# Reshaping a minibinder against chloramphenicol acetyltransferase

Our target is chloramphenicol acetyltransferase from Moraxella porci.

Target sequence: MNIGSYSYTWSPLPTDTKIGNYCSIAAQVVKRGLEHPYQRFTTSAITYEKGYPPDSQMKQCGIPKKHSAITIEDDVWIGAYAMLKPGIMLHTGCIVAARANVTKDVPPYAIVGGNPARVLKMRFPDEIIKLLLESRWYDYDITKLAFPSDIEIEAFVELVNQHKENLPRLSSSNLMDVLTELNIPVQK

Starting binder: GITTIELEDVKVGDKKVDVKLILDSDLELLQVEPSEEARGQPIDVAYLFRFALENPENVRVSQ

Computed backbone of the complex, before any changes:
Amino acid sequence: MNIGSYSYTWSPLPTDTKIGNYCSIAAQVVKRGLEHPYQRFTTSAITYEKGYPPDSQMKQCGIPKKHSAITIEDDVWIGAYAMLKPGIMLHTGCIVAARANVTKDVPPYAIVGGNPARVLKMRFPDEIIKLLLESRWYDYDITKLAFPSDIEIEAFVELVNQHKENLPRLSSSNLMDVLTELNIPVQK
Amino acid sequence: GITTIELEDVKVGDKKVDVKLILDSDLELLQVEPSEEARGQPIDVAYLFRFALENPENVRVSQ
Repeated sequence: MNIGSYSYTWSPLPTDTKIGNYCSIAAQVVKRGLEHPYQRFTTSAITYEKGYPPDSQMKQCGIPKKHSAITIEDDVWIGAYAMLKPGIMLHTGCIVAARANVTKDVPPYAIVGGNPARVLKMRFPDEIIKLLLESRWYDYDITKLAFPSDIEIEAFVELVNQHKENLPRLSSSNLMDVLTELNIPVQK
Repeated sequence: GITTIELEDVKVGDKKVDVKLILDSDLELLQVEPSEEARGQPIDVAYLFRFALENPENVRVSQ
């Protein structure tokens, strides 16, 4: 697990998950399992899972391996009980509503919900989203700036742009570095 | 088996609390569990990882 600053989770997440800065992940958020081969005569793992069942006479054929890691960018809020399809990207500033079943990438600053999830609305007008993305405010430790929490977005972007050369940049931390330091063996 | 990484004397707000990182048998992070006085408070997970690297004397591992 690689995770950025000021991010927290109440949910278990796979070790290959990438999480950016300023993320809030609620409880009971789950990554969905891999797709079964629905175009075969059966969806059962008997056709592709080595050693399942033991002593099988079947000549198994593998399934395509896809990169299954979920990428969560910056300033992402994931509501409770959301389900996330393997391999999707949750772009910066997006919101996943509670109980959403997310099957596609989520655009920056979009709010998605439902089953299957769809874009319900954008958080801001397109010109404001553009300013936020161009500022890359989420790369910086904005907790080091003095401003009211209800600052207008355009004023916030100006403040960040004015100070960004002197703001500390945020970095990610990796669970594997912790395991290595603690001499906890990782088994294949 | 479950692996528990206990971090002692973590600063959460103005308090020092103990925090457990609970890992499953695949070493996936199952839970971040602070001591009762900080239950329900969000905790910066990247900070916990840095704390473990920078304060090894405050870290206990159990399996």

Every structure and every change in binding we discuss is a computed prediction, and none has been measured.

## Trial 1: Ile5 to Met

We begin by substituting Met for Ile5, which sits on the binder's first strand against the target's Leu182 and Ile184. The short version: likely worse binding.

Met5 keeps Ile184 but loses Leu182, as does the binder's Val61. A branched side chain probably fills this hydrophobic patch better than a flexible one. The starting design remains our template, the best design so far.

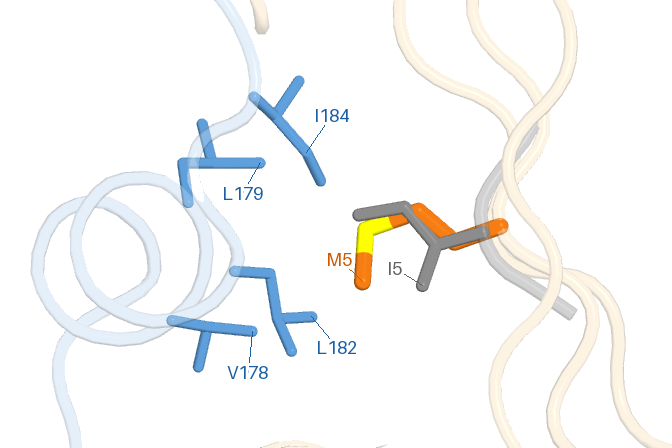
Ile5 to Met beside the target's Leu182 and Ile184, with the old side chain gray, the new one orange and target residues blue. In every panel, a dashed line is a polar contact in that particular model; the description keeps to bonds found in a majority of the models.

## Trial 2: Phe49 to Asn

Phe49, on the binder's helix, rests among the target's Ile3, Ser173, Asn174, Leu175 and Val178. Given Asn here, the variant is expected to fall far short of the template in binding.

The model can no longer place the binder reliably. Presumably the ring anchors it between the two ends of the target chain, and a small polar amide cannot fill that space. We keep Phe49.

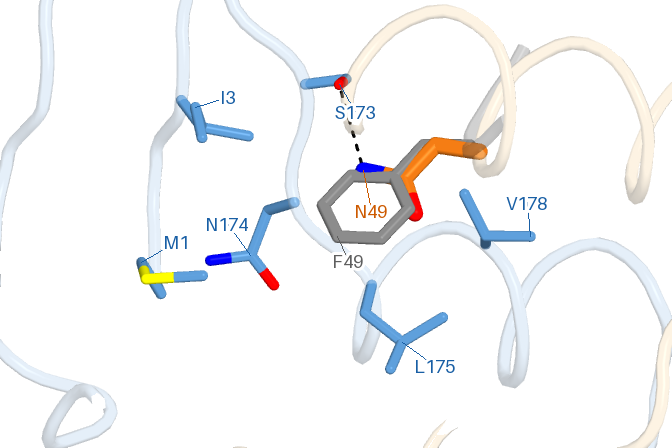
Phe49 to Asn among the target's Ile3, Ser173, Leu175 and Val178.

## Trial 3: Glu28 to Tyr and Leu29 to Phe

Now we substitute two neighbors on the binder's fourth strand. Glu28 touches the target's Pro14 and Thr15, and Leu29 touches its Met1. Relative to the template, Tyr28 and Phe29 together make the predicted interaction stronger.

Phe29 lies against the target's Leu13 and Pro14. The backbones of the binder's Leu27 and Tyr28 hydrogen-bond to target Thr15, and that of Leu30 pairs with target Leu13. The strand seems to have zipped onto the target, though we cannot yet credit either substitution. This becomes the template.

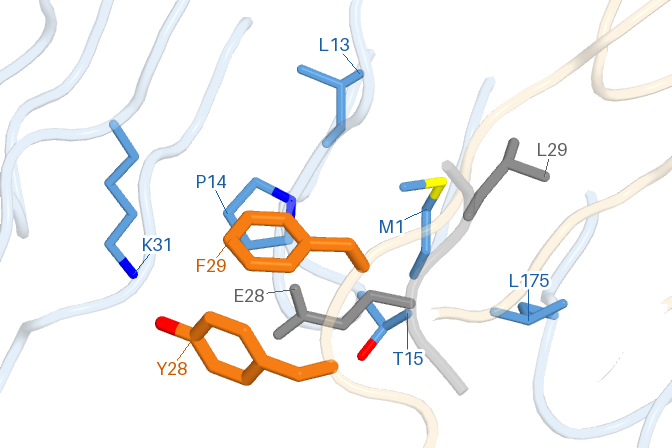
Glu28 to Tyr and Leu29 to Phe near the target's Met1, Leu13, Pro14 and Thr15.

## Trial 4: Phe29 to Leu and Leu53 to Phe

Here Phe29, against the target's Leu13 and Pro14, returns to Leu. Meanwhile Leu53, on the helix facing the target's Asp177, Val178 and Glu181, becomes Phe. Seemingly, this variant's predicted affinity is far lower than the template's.

Phe53 reaches only Glu181, Leu29 shifts back to the target's Met1, and the binder's Tyr28 loses its backbone pairing with target Thr15. The ring may be too bulky between the helices, but this trial alone cannot separate the substitutions. Neither stays.

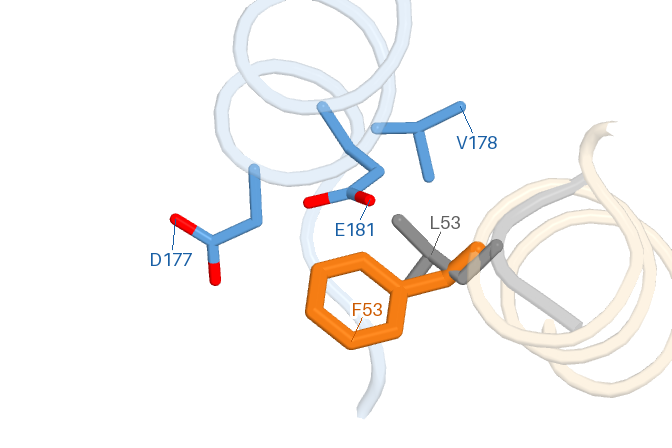
Leu53 to Phe facing the target's Asp177, Val178 and Glu181.

## Trial 5: Arg50 to Gln

Arg50, also on the helix, only grazes the target's Ser5 and Ser173. The short version for Gln in its place: likely no change in binding.

Gln50 does hydrogen-bond to Ser173, but at the rim such a bond may simply replace one with water. The template stands.

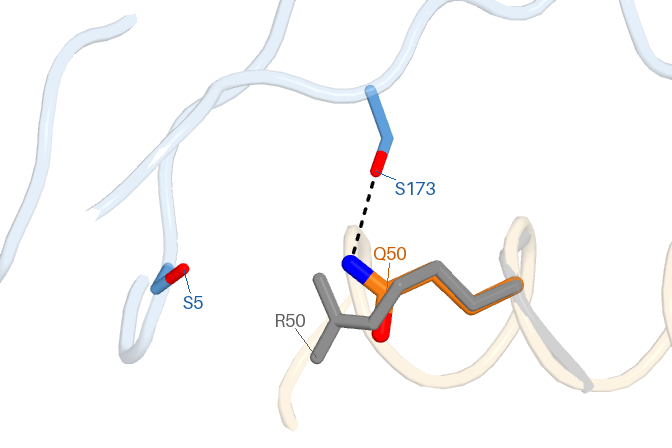
Arg50 to Gln near the target's Ser5 and Ser173.

## Trial 6: Gln41 to Met

Gln41 sits in a binder loop, just brushing the target's Trp10. Given Met there, the variant is expected to roughly equal the template in binding.

Met41 is just as marginal a neighbor of Trp10. A greasier side chain probably earns little unless it actually gets buried, and we keep Gln41.

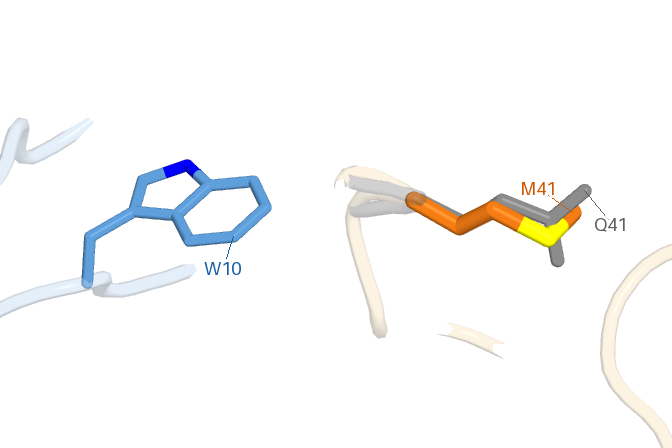
Gln41 to Met near the target's Trp10.

## Trial 7: Phe29 to Leu

This time Phe29, still against the target's Leu13 and Pro14, becomes Leu with no other substitution. Relative to the template, that makes the predicted interaction stronger.

Leu29 touches the same residues, so the contacts do not explain the gain. But look at what we can now infer. This design differs from the start only by Tyr28, which therefore earns the credit for trial 3, and the loss in trial 4 points to Phe53. We have a new template.

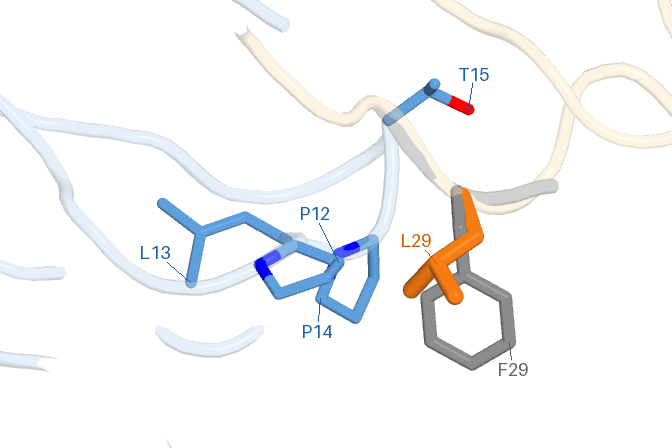
Phe29 to Leu beside the target's Pro12, Leu13, Pro14 and Thr15.

## Trial 8: Leu30 to Met and Val45 to Asp

Next, Leu30 becomes Met and Val45 becomes Asp. Leu30 touches the target's Met1 and pairs with its Leu13 backbone, while Val45, on the helix, touches its Ile3 and pairs with its Ser7 backbone. This variant's computed affinity appears far lower than the template's.

No dependable bound arrangement emerges. Burying a charge beside Ile3 is a plausible cause, although Met30 may contribute. We drop both.

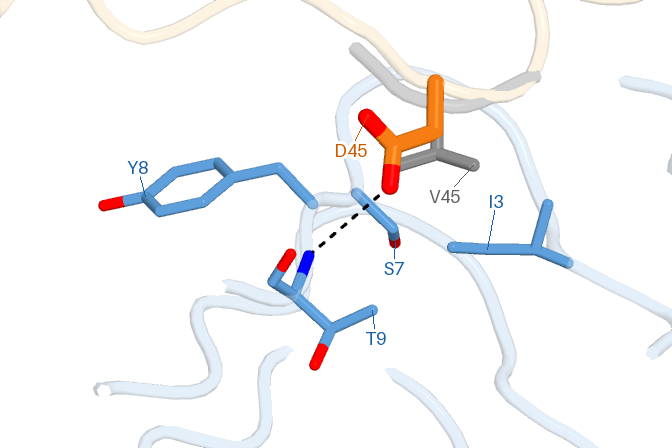
Val45 to Asp among the target's Ile3, Ser7, Tyr8 and Thr9.

## Trial 9: Ala46 to Ser

Ala46, on the binder's helix, touches the target's Ile3, and its backbone hydrogen-bonds to the target's Ser173. The short version for Ser here: binding likely stays about the same.

Ser46 preserves both interactions and adds a hydrogen bond to the target's Gly4 backbone. It seems small enough to fit, with the new bond perhaps just repaying the cost of burying a hydroxyl. Ala46 stays.

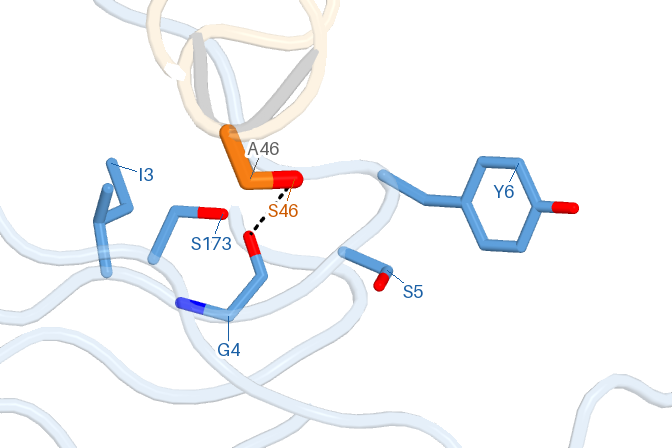
Ala46 to Ser near the target's Ile3, Gly4 and Ser173.

## Trial 10: Leu53 to Ile

Back to Leu53, which faces the target's Asp177, Val178 and Glu181. Given Ile instead, the variant is expected to bind about as well as the template.

Ile53 keeps those partners, while small gains and losses elsewhere apparently cancel. Set beside Phe53, this suggests that the site suits a medium aliphatic side chain, whichever way it branches. We keep Leu53.

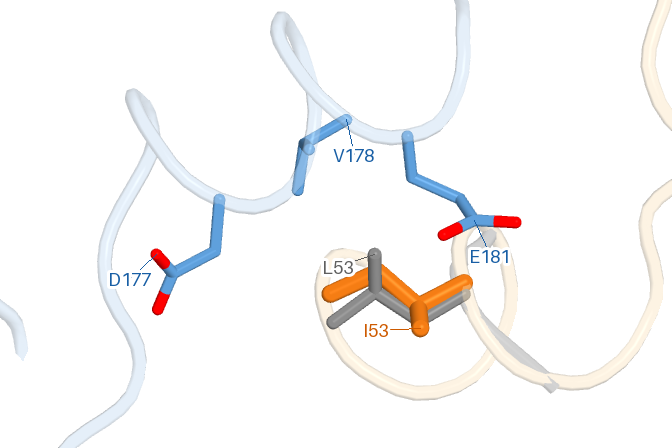
Leu53 to Ile facing the target's Asp177, Val178 and Glu181.

## Trial 11: Phe49 to Ser

Now Ser replaces Phe49, the ring lying among the target's Ile3, Ser173, Asn174, Leu175 and Val178. Relative to the template, this makes the predicted interaction far weaker.

As with Asn, the binder finds no convincing placement. Both results suggest that the pocket needs a large nonpolar occupant, so Phe49 remains.

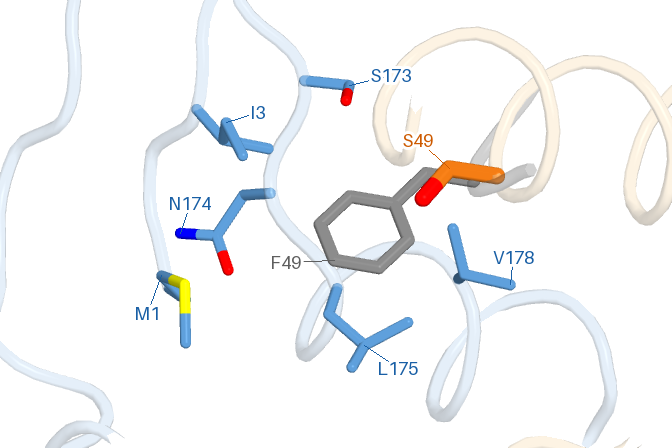
Phe49 to Ser among the target's Ile3, Ser173, Leu175 and Val178.

## Trial 12: Leu23 to Glu and Leu30 to Phe

Leu23, on the binder's third strand, lightly touches the target's Thr15, Leu175 and Leu179, and becomes Glu. Leu30, beside the target's Met1 and paired with its Leu13, becomes Phe. Seemingly, the variant's modelled affinity is far below the template's.

Phe30 keeps those interactions and adds the target's Leu175, whereas Glu23 makes no lasting contact. A charge facing leucines is the natural suspect, but crowding by the ring is possible too. Neither is carried forward.

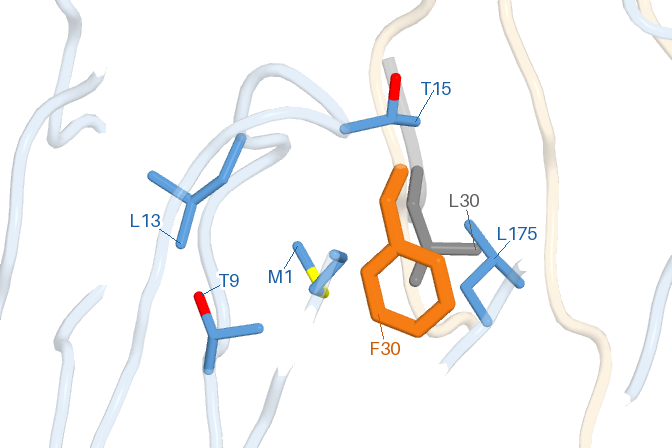
Leu30 to Phe near the target's Met1, Leu13 and Leu175.

## Trial 13: Ala46 to Leu

We return to Ala46, with its contact to the target's Ile3 and its backbone bond to Ser173, and substitute Leu. In short: likely worse binding.

Leu46 loses both and lies instead along the target's Gly4, Ser5, Ser172 and Ser173. Farther away, the binder's Ile5 loses target Leu182. The extra bulk probably nudges the whole binder out of position. The template is unchanged.

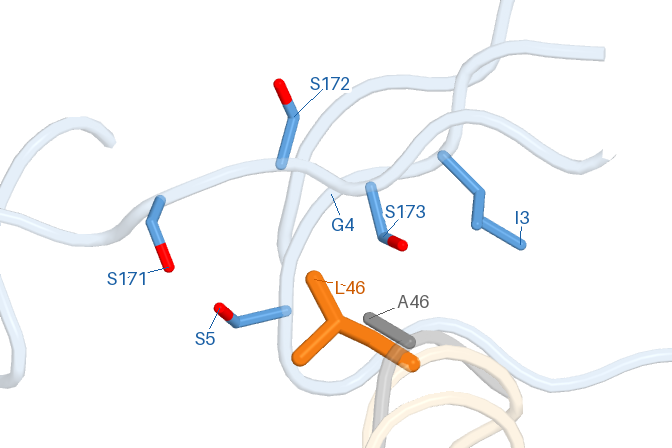
Ala46 to Leu near the target's Ile3, Gly4, Ser5, Ser172 and Ser173.

## Trial 14: Leu29 to Phe and Val61 to Phe

Leu29 touches the target's Leu13 and Pro14, and Val61, on the binder's fifth strand, touches its Leu182 and Ile184. Given Phe at both positions, the variant is expected to fall short of the template in binding.

Phe29 moves to the target's Pro12, and Phe61 trades Leu182 for Pro185. Trial 7 already favors Leu over Phe at position 29, so we cannot say how much Phe61 adds to the loss. We keep neither.

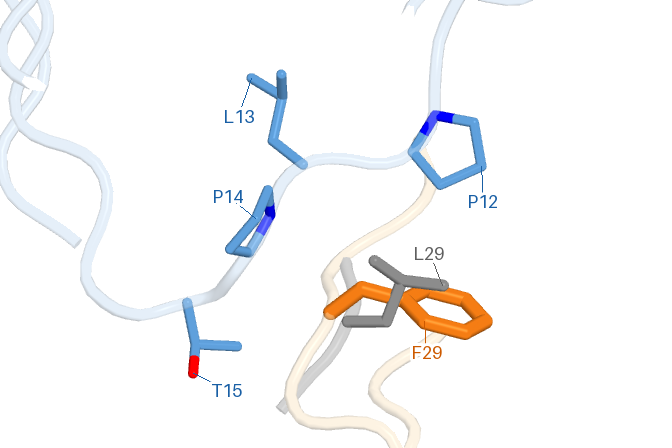
Leu29 to Phe beside the target's Pro12, Leu13 and Pro14.

## Trial 15: Gln31 to Asp and Arg50 to Lys

Gln31, on the fourth strand against the target's Pro12, becomes Asp. Arg50, at the fringe near the target's Ser5 and Ser173, becomes Lys. Relative to the template, the pair makes the predicted interaction much weaker.

Asp31 lets go of Pro12, and Lys50 just skims Ser173. Since position 50 tolerates Gln, suspicion falls on Asp31, which is short, charged and generally poor in strands. That remains an inference, and both are dropped.

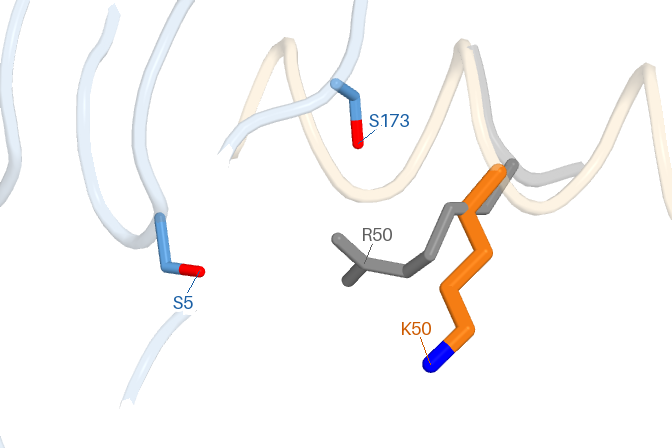
Arg50 to Lys near the target's Ser5 and Ser173.

## Trial 16: Ala46 to Lys

Now Lys replaces Ala46, the residue touching the target's Ile3 and bonded through its backbone to Ser173. The variant's predicted affinity appears lower than the template's.

Lys46 lies along the target's Gly4 and Ser5 and hydrogen-bonds to Ser5 and Ser171, yet it loses both original interactions, just as Leu46 does. With Ser tolerated, size looks like the common problem. Ala46 stays.

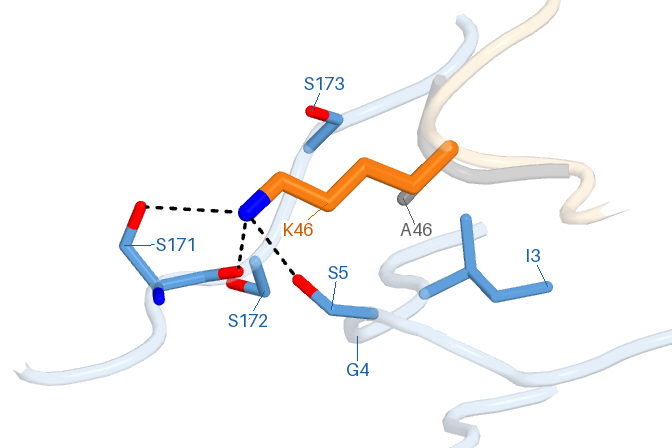
Ala46 to Lys near the target's Ile3, Gly4, Ser5 and Ser171.

## Trial 17: Leu23 to Tyr and Leu27 to Lys

Leu23, only lightly in touch with the target's Thr15, Leu175 and Leu179, becomes Tyr. Leu27, a loop residue touching the target's Val186 and bonded through its backbone to Thr15, becomes Lys. The short version: likely better binding.

Tyr23 settles against the target's Thr15, Leu179 and Ile184, and the binder's Leu30 gains target Leu175. Lys27 has no persistent partner. The ring plausibly fills space that Leu leaves open, although neither substitution is tested alone. Both are carried forward.

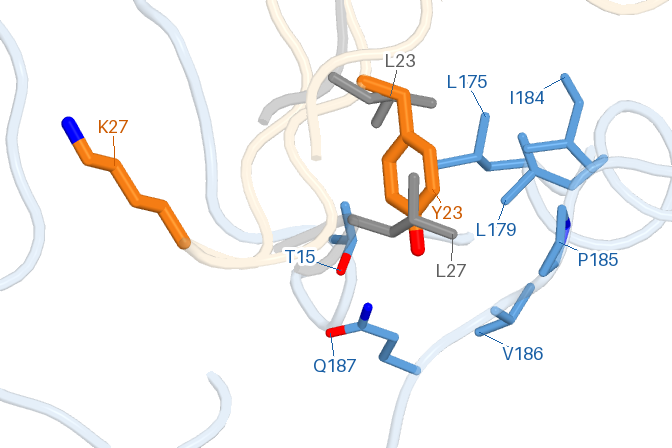
Leu23 to Tyr and Leu27 to Lys near the target's Thr15, Leu179, Ile184 and Val186.

## The resulting design

That gives us the best design overall: GITTIELEDVKVGDKKVDVKLIYDSDKYLLQVEPSEEARGQPIDVAYLFRFALENPENVRVSQ

It differs from the start by Tyr23, Lys27 and Tyr28, and it is predicted to bind far better, with a confidently modelled interface. Here Tyr28 also reaches the target's Gln187 and Lys188.

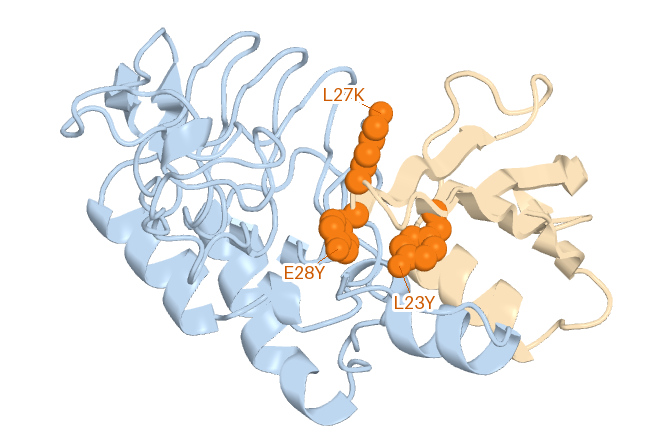
The final complex, with the target pale blue, the binder pale orange and the side chains that differ from the start as orange spheres.

## What this target wants from a binder

The predictions favor a binder that engages both ends of the target chain. On the binder's helix, that means a large nonpolar side chain like Phe49 between the target's Ile3, Leu175 and Val178. Around it, they favor Ala or Ser at 46, Leu or Ile at 53, and probably a nonpolar residue like Val at 45.

Along the target's Pro12 to Thr15, they favor backbone pairing with a binder strand carrying Tyr28 and Leu29, with Leu30 and Gln31 best left alone. Over the target's Leu179, Leu182 and Ile184, they favor cover from the branched Ile5 and Val61 and from Tyr23, tested only alongside Lys27.

What should we avoid? The predictions go against small polar residues at binder position 49, Met at 5, and added bulk at 29, 46 and probably 53. Acidic residues at 23, 31 and 45 are suspect, though each comes paired with another substitution. And an extra hydrogen bond, as at 46 or 50, brings no predicted gain by itself: what seems to matter is a side chain that fits.